The target was a TerB family tellurite resistance protein from Myxococcia.

Target sequence: MRLEFFSPQDLSFEQVKVLTHALFAVARVDGVHDNEMALIREFYESCARKGDPRLEDIAGGAFSVDDAKPLFDTPEAKQLFIKSLILLAFADGQYAVVEDDLIREYGAALGLSKEELDNLHEATKEYLLSSLAHIQNLDALKEVRRRLDPH

Starting minibinder sequence: SSYQRKFILFVLNRLLMLIKTPSELLETAKILIEIAKNSENEEVREVGEFNEEIIEESGGGLSEEELKKINRALFKILAKYDDEFVEYFLSQ

All structures and binding effects described here were predicted by computation, and none is an experimental observation.

The binder with Phe10His and Phe89Ile was predicted to underperform the parent sequence, initially the starting design. In the binder's first helix, Phe10 had packed against target Glu42, Phe43 and Ser46, whereas histidine met only Glu42, to which it formed a hydrogen bond. In the fifth helix, Ile89 retained target Ile135 but no longer reached Leu141. Either loss of nonpolar contact could have contributed, and the variant was discarded.

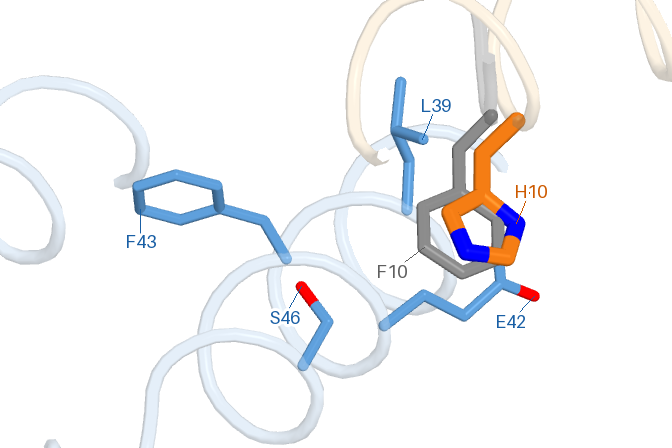
Phe10His beside target Leu39, Glu42, Phe43 and Ser46, with the old side chain in gray, the new one in orange and target residues in blue. Only one of the repeated predictions is pictured each time, with dashes for its possible hydrogen bonds; some don't hold up in repeat predictions, and the text doesn't count them.

Introduced into this binder, Tyr3Ala and Glu24Gly were a predicted setback for binding. Near the start of the first helix, Tyr3 had rested against target Leu11, Val16, Phe43 and Cys47, a largely hydrophobic patch that alanine could only graze. Position 24, in the second helix, was marginal to the interface before and after. The binder also shifted on the target, perhaps for want of a ring at position 3, although glycine may have loosened its helix as well.

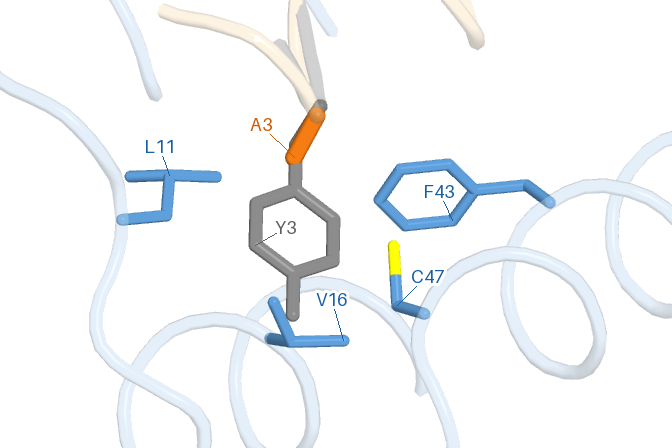
Tyr3Ala with target Leu11, Val16, Phe43 and Cys47.

The computed result for Ser1Asp with Phe10Glu was much weaker binding. No reliable complex was obtained, so the new contacts could not be assessed. Binder Ser1 had formed a backbone hydrogen bond with target Ser7 and lain against Asp10, while Phe10 had adjoined target Glu42. Each replacement thus brought a negative charge toward an acidic residue, making repulsion a plausible cause.

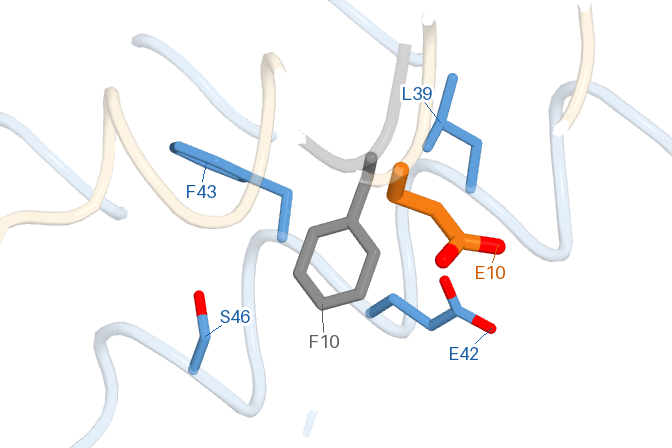
Phe10Glu with target Leu39, Glu42, Phe43 and Ser46.

When Phe10Ile and Glu27Leu were made together, predicted binding went down. Binder Ile10 kept target Glu42 but gave up Phe43 and Ser46. In the second helix, Glu27 had touched target Leu138, yet leucine found no stable partner there, and binder Ile31 and Ile35 also lost contacts. Greater hydrophobicity at position 27 therefore added no packing, though the decline could not be assigned to one site.

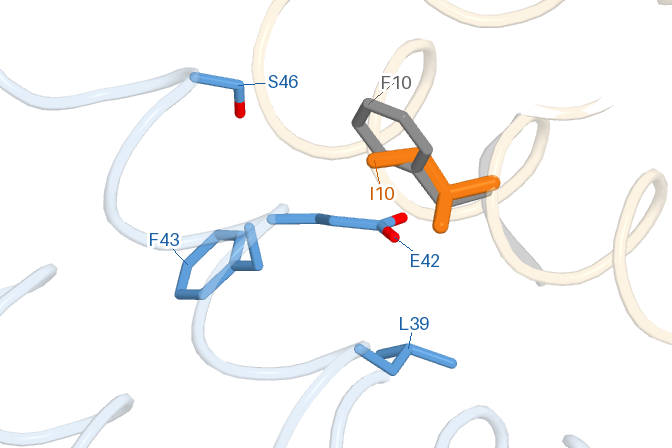
Phe10Ile with target Leu39, Glu42, Phe43 and Ser46.

The binder bearing Tyr3Val and Phe10Gly was expected to hold the target far less well than the parent sequence, and it yielded no dependable model of the complex. Both of the original rings had packed on target Phe43. Removing them together probably stripped much of that surface of its cover, while valine and especially glycine are also less suited to a helix.

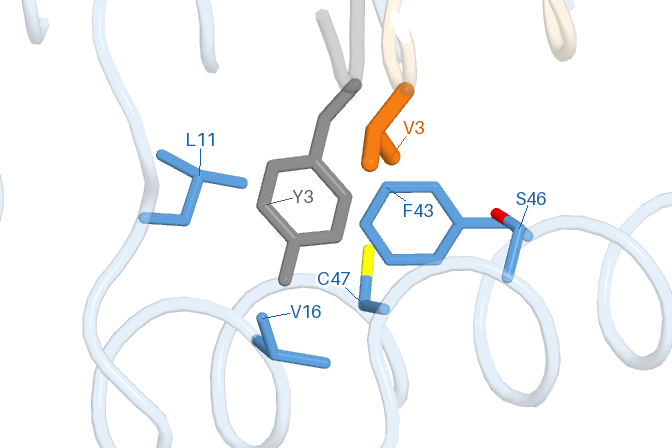
Tyr3Val with target Leu11, Val16, Phe43, Ser46 and Cys47.

Lys6Asn and Glu34Asn appeared, in the prediction, to impair binding. In the first helix, Lys6 had donated a hydrogen bond to the backbone of target Ser46, a residue that the shorter asparagine merely touched. In the second helix, Glu34 had lain against target Arg145, whereas Asn34 made no lasting contact. The binder moved, and its Ser1 lost hold of target Ser7 and Asp10. The longer, charged side chains may have been better able to reach their partners.

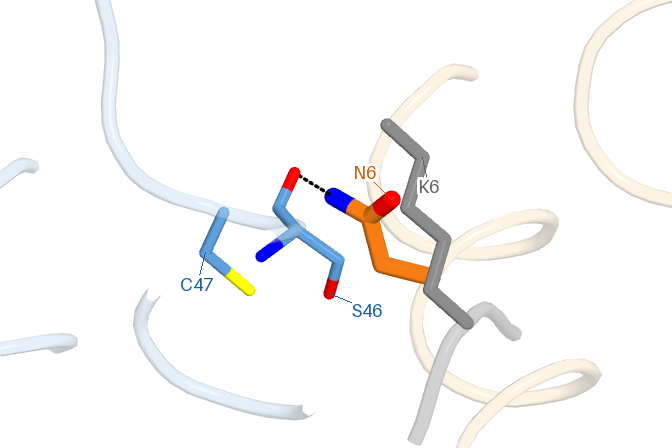
Lys6Asn with target Ser46 and Cys47.

The binder with Ser2Thr and Leu16Tyr was predicted to fall short of the parent sequence. Thr2 preserved the backbone hydrogen bond to target Asp10. Farther along the first helix, Leu16 had fitted against target Leu132, Ile135 and Gln136, of which tyrosine retained only Ile135. Although some contacts formed elsewhere, binder Arg14 lost its hydrogen bond to target Asn35. A poor fit of the larger ring was the likelier explanation, but it was not tested alone.

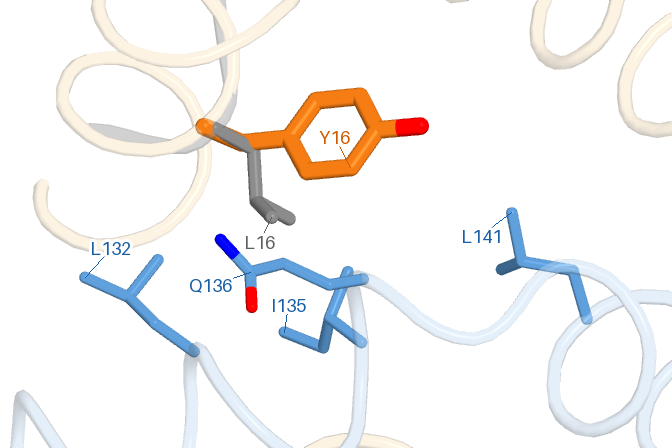
Leu16Tyr with target Leu132, Ile135, Gln136 and Leu141.

In this binder, Ser1Gly with Phe89Leu amounted to a modelled setback for binding. Gly1 exchanged the contacts of serine with target Ser7 and Asp10 for backbone hydrogen bonds to Pro8 and Gln9 in the same loop. Binder Leu89, like isoleucine earlier, touched target Ile135 but missed Leu141. The repetition suggested that an aromatic ring was needed to span these residues, although both aliphatic replacements had been accompanied by another change.

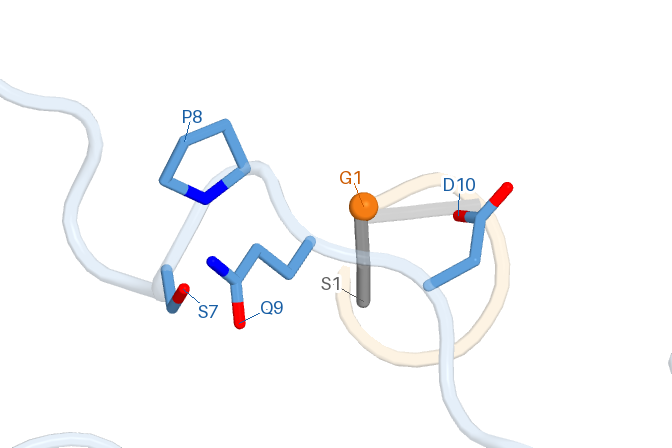
Ser1Gly with target Ser7, Pro8, Gln9 and Asp10.

For Val11Glu with Phe85Arg, the computation gave far weaker binding and no trustworthy placement of the binder. Val11, midway along the first helix, had sat against target Leu87, Ala91 and Leu128, and Phe85, in the fifth, against target Leu148. Both replacements put a charge onto a nonpolar surface, where the cost of shedding water would probably go unrepaid.

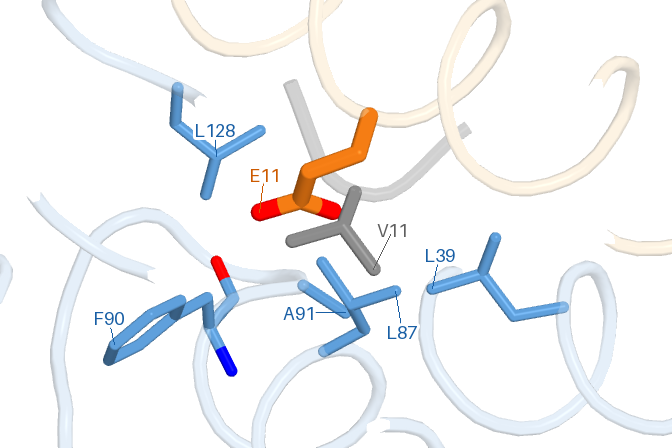
Val11Glu with target Leu39, Leu87, Phe90, Ala91 and Leu128.

Once Lys76Phe and Tyr88Val were introduced, predicted binding went up. In the binder's fourth helix, Lys76 had formed a salt bridge with target Glu45, and phenylalanine instead packed across Glu42, Glu45 and Ser46. In the fifth helix, Val88 kept the contacts of tyrosine with target Val144 and Arg147 and added Leu148, while binder Ser91 gained a hydrogen bond to Arg147. Broader packing may have outweighed the lost salt bridge. Both replacements were carried forward in the new parent sequence.

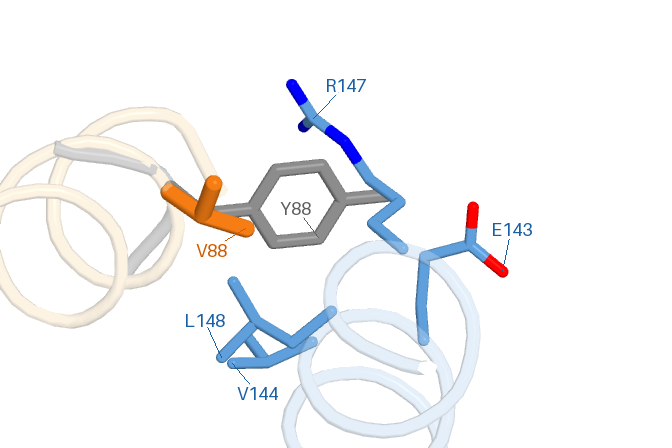
Tyr88Val with target Glu143, Val144, Arg147 and Leu148.

The binder bearing Tyr3His and Ile8Val was predicted to grip the target better than the parent sequence. His3 remained against target Leu11 and Cys47, relinquished Val16 and Phe43, and added hydrogen bonds to Asp10 and the backbone of Leu11. Unlike alanine or valine, it offered a polar ring, which plausibly suited the border between a loop and a hydrophobic patch. Binder Val8 lost target Phe5 but kept Phe6, Leu87 and Tyr127. Both replacements were retained, despite the loss of the hydrogen bond from binder Lys6 to target Ser46.

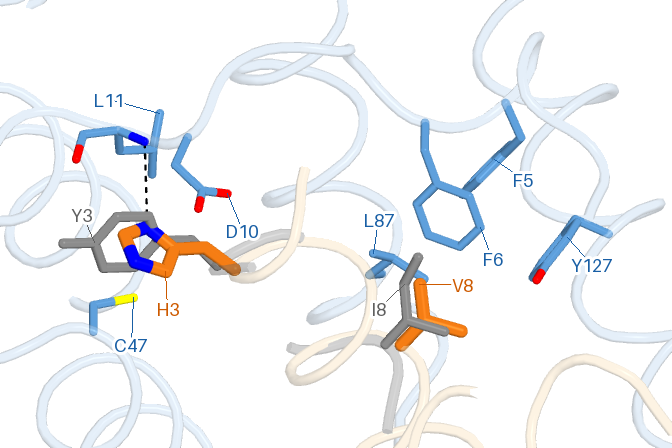
Tyr3His and Ile8Val with target Phe5, Phe6, Asp10, Leu11, Cys47, Leu87 and Tyr127.

Phe7Trp and Phe10Leu appeared to improve modelled binding. Binder Phe7 had occupied a pocket lined by target Leu23, Leu39, Phe43, Ser84 and Leu87. Tryptophan kept these contacts, reached Leu88 and formed a hydrogen bond to the backbone of Ser84, which a phenyl ring cannot do. Binder Leu10 gave up target Leu39 and Ser46 and touched only Glu42, while the bond from Lys6 to Ser46 returned. Since Ile10 had made the same limited contact in a less favorable variant, the tryptophan may have supplied the gain, or leucine may have suited the helix better. The pair entered the parent sequence.

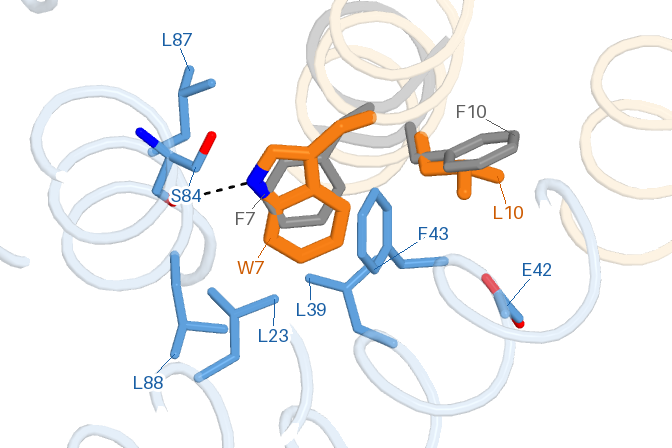
Phe7Trp and Phe10Leu with target Leu23, Leu39, Glu42, Phe43, Ser84, Leu87 and Leu88.

The binder with Lys6Phe and Leu15Met was predicted to underperform the parent sequence by a wide margin. Binder Phe6 still touched target Ser46 but could not hydrogen-bond to its backbone. Met15, also in the first helix, met the same target residues as leucine: Ala91, Leu128 and Leu132. Binder Phe76 lost contact with target Glu45. These modest changes did not explain so large a decline, particularly as an earlier variant had improved without the Ser46 bond.

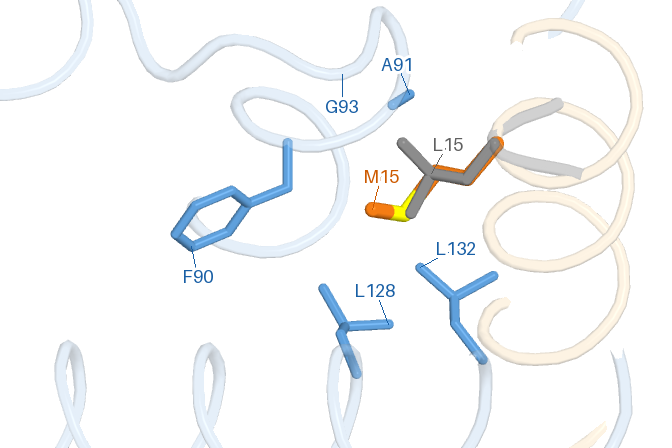
Leu15Met with target Phe90, Ala91, Gly93, Leu128 and Leu132.

Introduced together, Ile19Val and Val88Met were an approximately neutral change for predicted binding. At the end of the first helix, Ile19 had packed on target Gln136, which valine scarcely reached. Binder Met88 covered target Val144, Arg147 and Leu148 as valine had, although Ser91 lost its bond to Arg147. Both sites seemed to tolerate a change in size, and the parent sequence was kept.

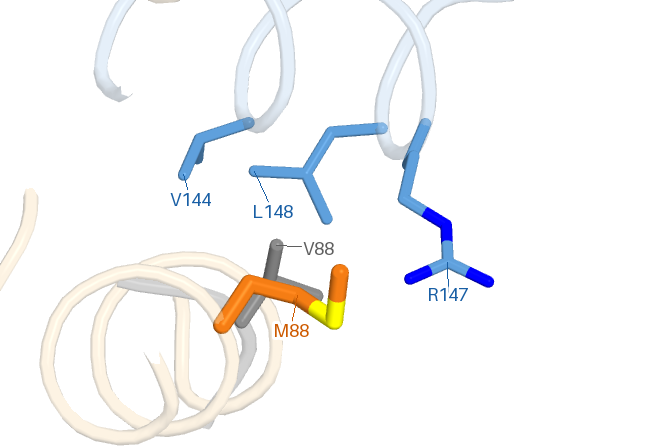
Val88Met with target Val144, Arg147 and Leu148.

Computed binding for Leu12Asn with Phe89Tyr was essentially unaltered. In the first helix, Leu12 had packed on target Leu128, Ser131 and Leu132, and asparagine traded this for a possibly compensating hydrogen bond to Ser131. Binder Tyr89 touched both target Ile135 and Leu141, consistent with the apparent preference for a ring at that position. Neither replacement was adopted.

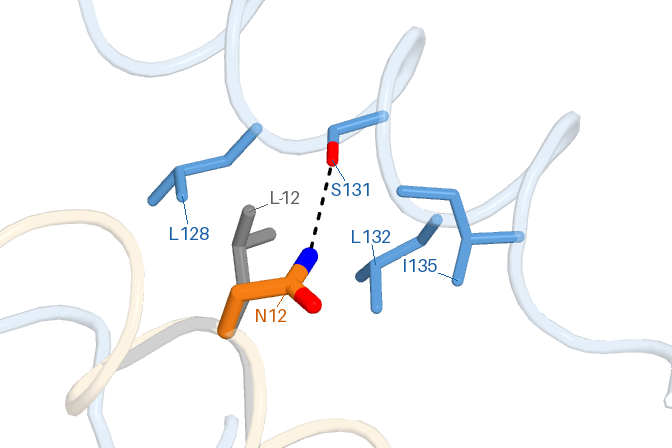
Leu12Asn with target Leu128, Ser131, Leu132 and Ile135.

When Ile19Thr and Ile31Tyr were made, predicted binding stayed about level. Binder Thr19, like valine, only brushed target Gln136. In the second helix, Ile31 had contacted target Leu141, Lys142 and Arg145, whereas tyrosine lay against Lys142 alone. The lost contacts apparently contributed little, and the parent sequence again stood.

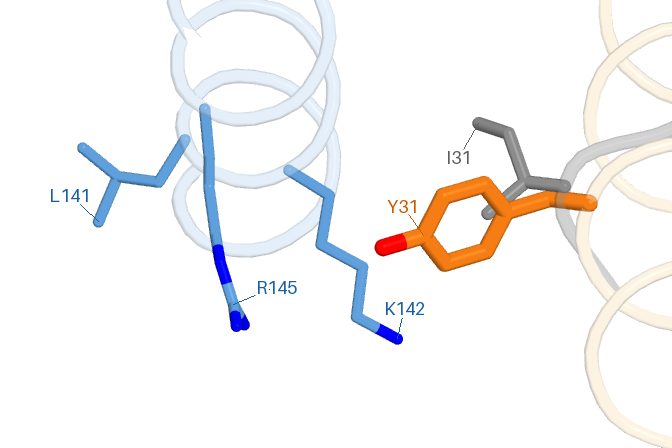
Ile31Tyr with target Leu141, Lys142 and Arg145.

The binder bearing Ser2Asp and Leu10Arg was expected to bind far worse than the parent sequence, and no convincing complex emerged. Binder Ser2 had hydrogen-bonded to target Asp10 through both backbone and side chain, so aspartate may have introduced repulsion. Arginine at binder position 10 might in principle have paired with target Glu42, but binder Arg14 already did so, and a second positive charge may have been hard to accommodate.

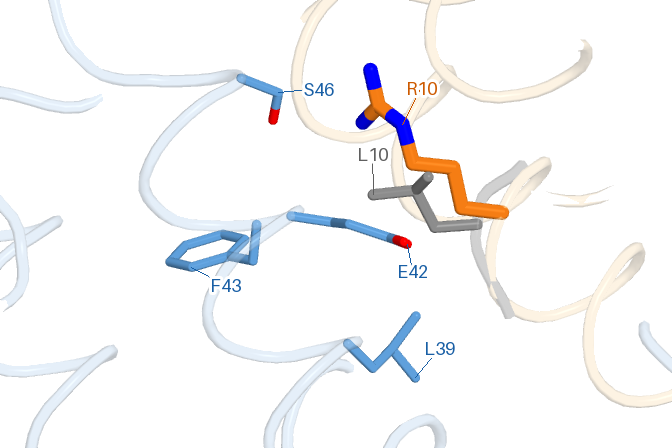
Leu10Arg with target Leu39, Glu42, Phe43 and Ser46.

Val8Trp and Gln92Asn appeared to weaken predicted binding. Binder Trp8 kept target Phe6, Leu87 and Tyr127 and added Phe5, Thr124 and Leu128. At the binder's C terminus, Gln92 had packed on target Val144, whereas asparagine made only glancing contacts, and Ser91 lost its bond to target Arg147. The extra contacts of tryptophan may have reflected crowding, or the terminal losses may have outweighed them. The variant was not retained.

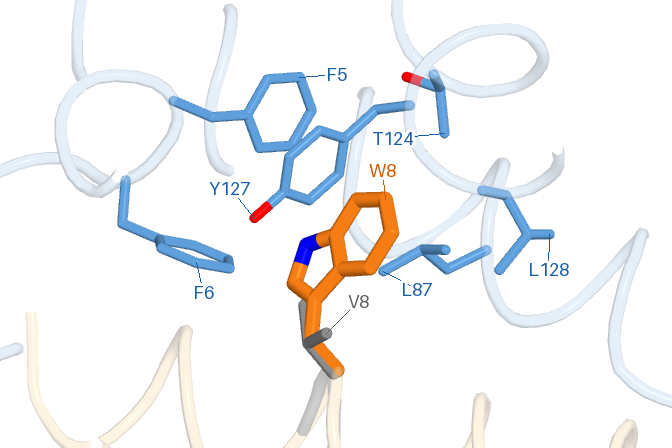
Val8Trp with target Phe5, Phe6, Leu87, Thr124, Tyr127 and Leu128.

The best design overall carried Tyr3His, Phe7Trp, Ile8Val, Phe10Leu, Lys76Phe and Tyr88Val. It was predicted to bind far better than the starting design, with a confidently modelled interface.

Final sequence: SSHQRKWVLLVLNRLLMLIKTPSELLETAKILIEIAKNSENEEVREVGEFNEEIIEESGGGLSEEELKKINRALFFILAKYDDEFVEVFLSQ

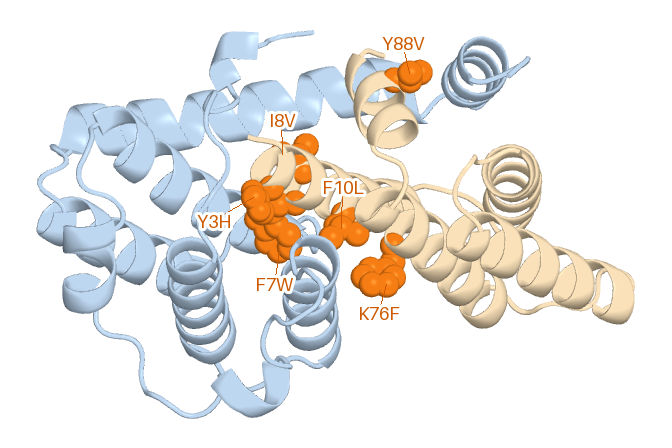
The final complex, with the target in pale blue, the binder in pale orange and the side chains that differ from the start as orange spheres.

The predictions favored an interface carried mainly by the binder's first helix, although every inference rested on paired replacements. That helix was best served by tryptophan at position 7, in the pocket bounded by target Phe43 and Ser84, and histidine at position 3, beside target Asp10 and Leu11. Compact aliphatic residues at binder positions 8, 10, 11, 15 and 16 completed the packing, while Ser2, Lys6 and Arg14 supplied polar links to target Asp10, Ser46 and Glu42, respectively. Elsewhere on the binder, the models favored phenylalanine at position 76, valine or methionine at 88, and an aromatic ring at 89 spanning target Ile135 and Leu141. Binder positions 12, 19 and 31 were more permissive.

The predictions argued against acidic residues at binder positions 1 and 2 near target Asp10, charges at 10, 11 or 85, and glycine at 10. Variants with small aliphatic side chains at 3, without lysine at 6, or with bulky rings at 8 or 16 also fared worse in the models.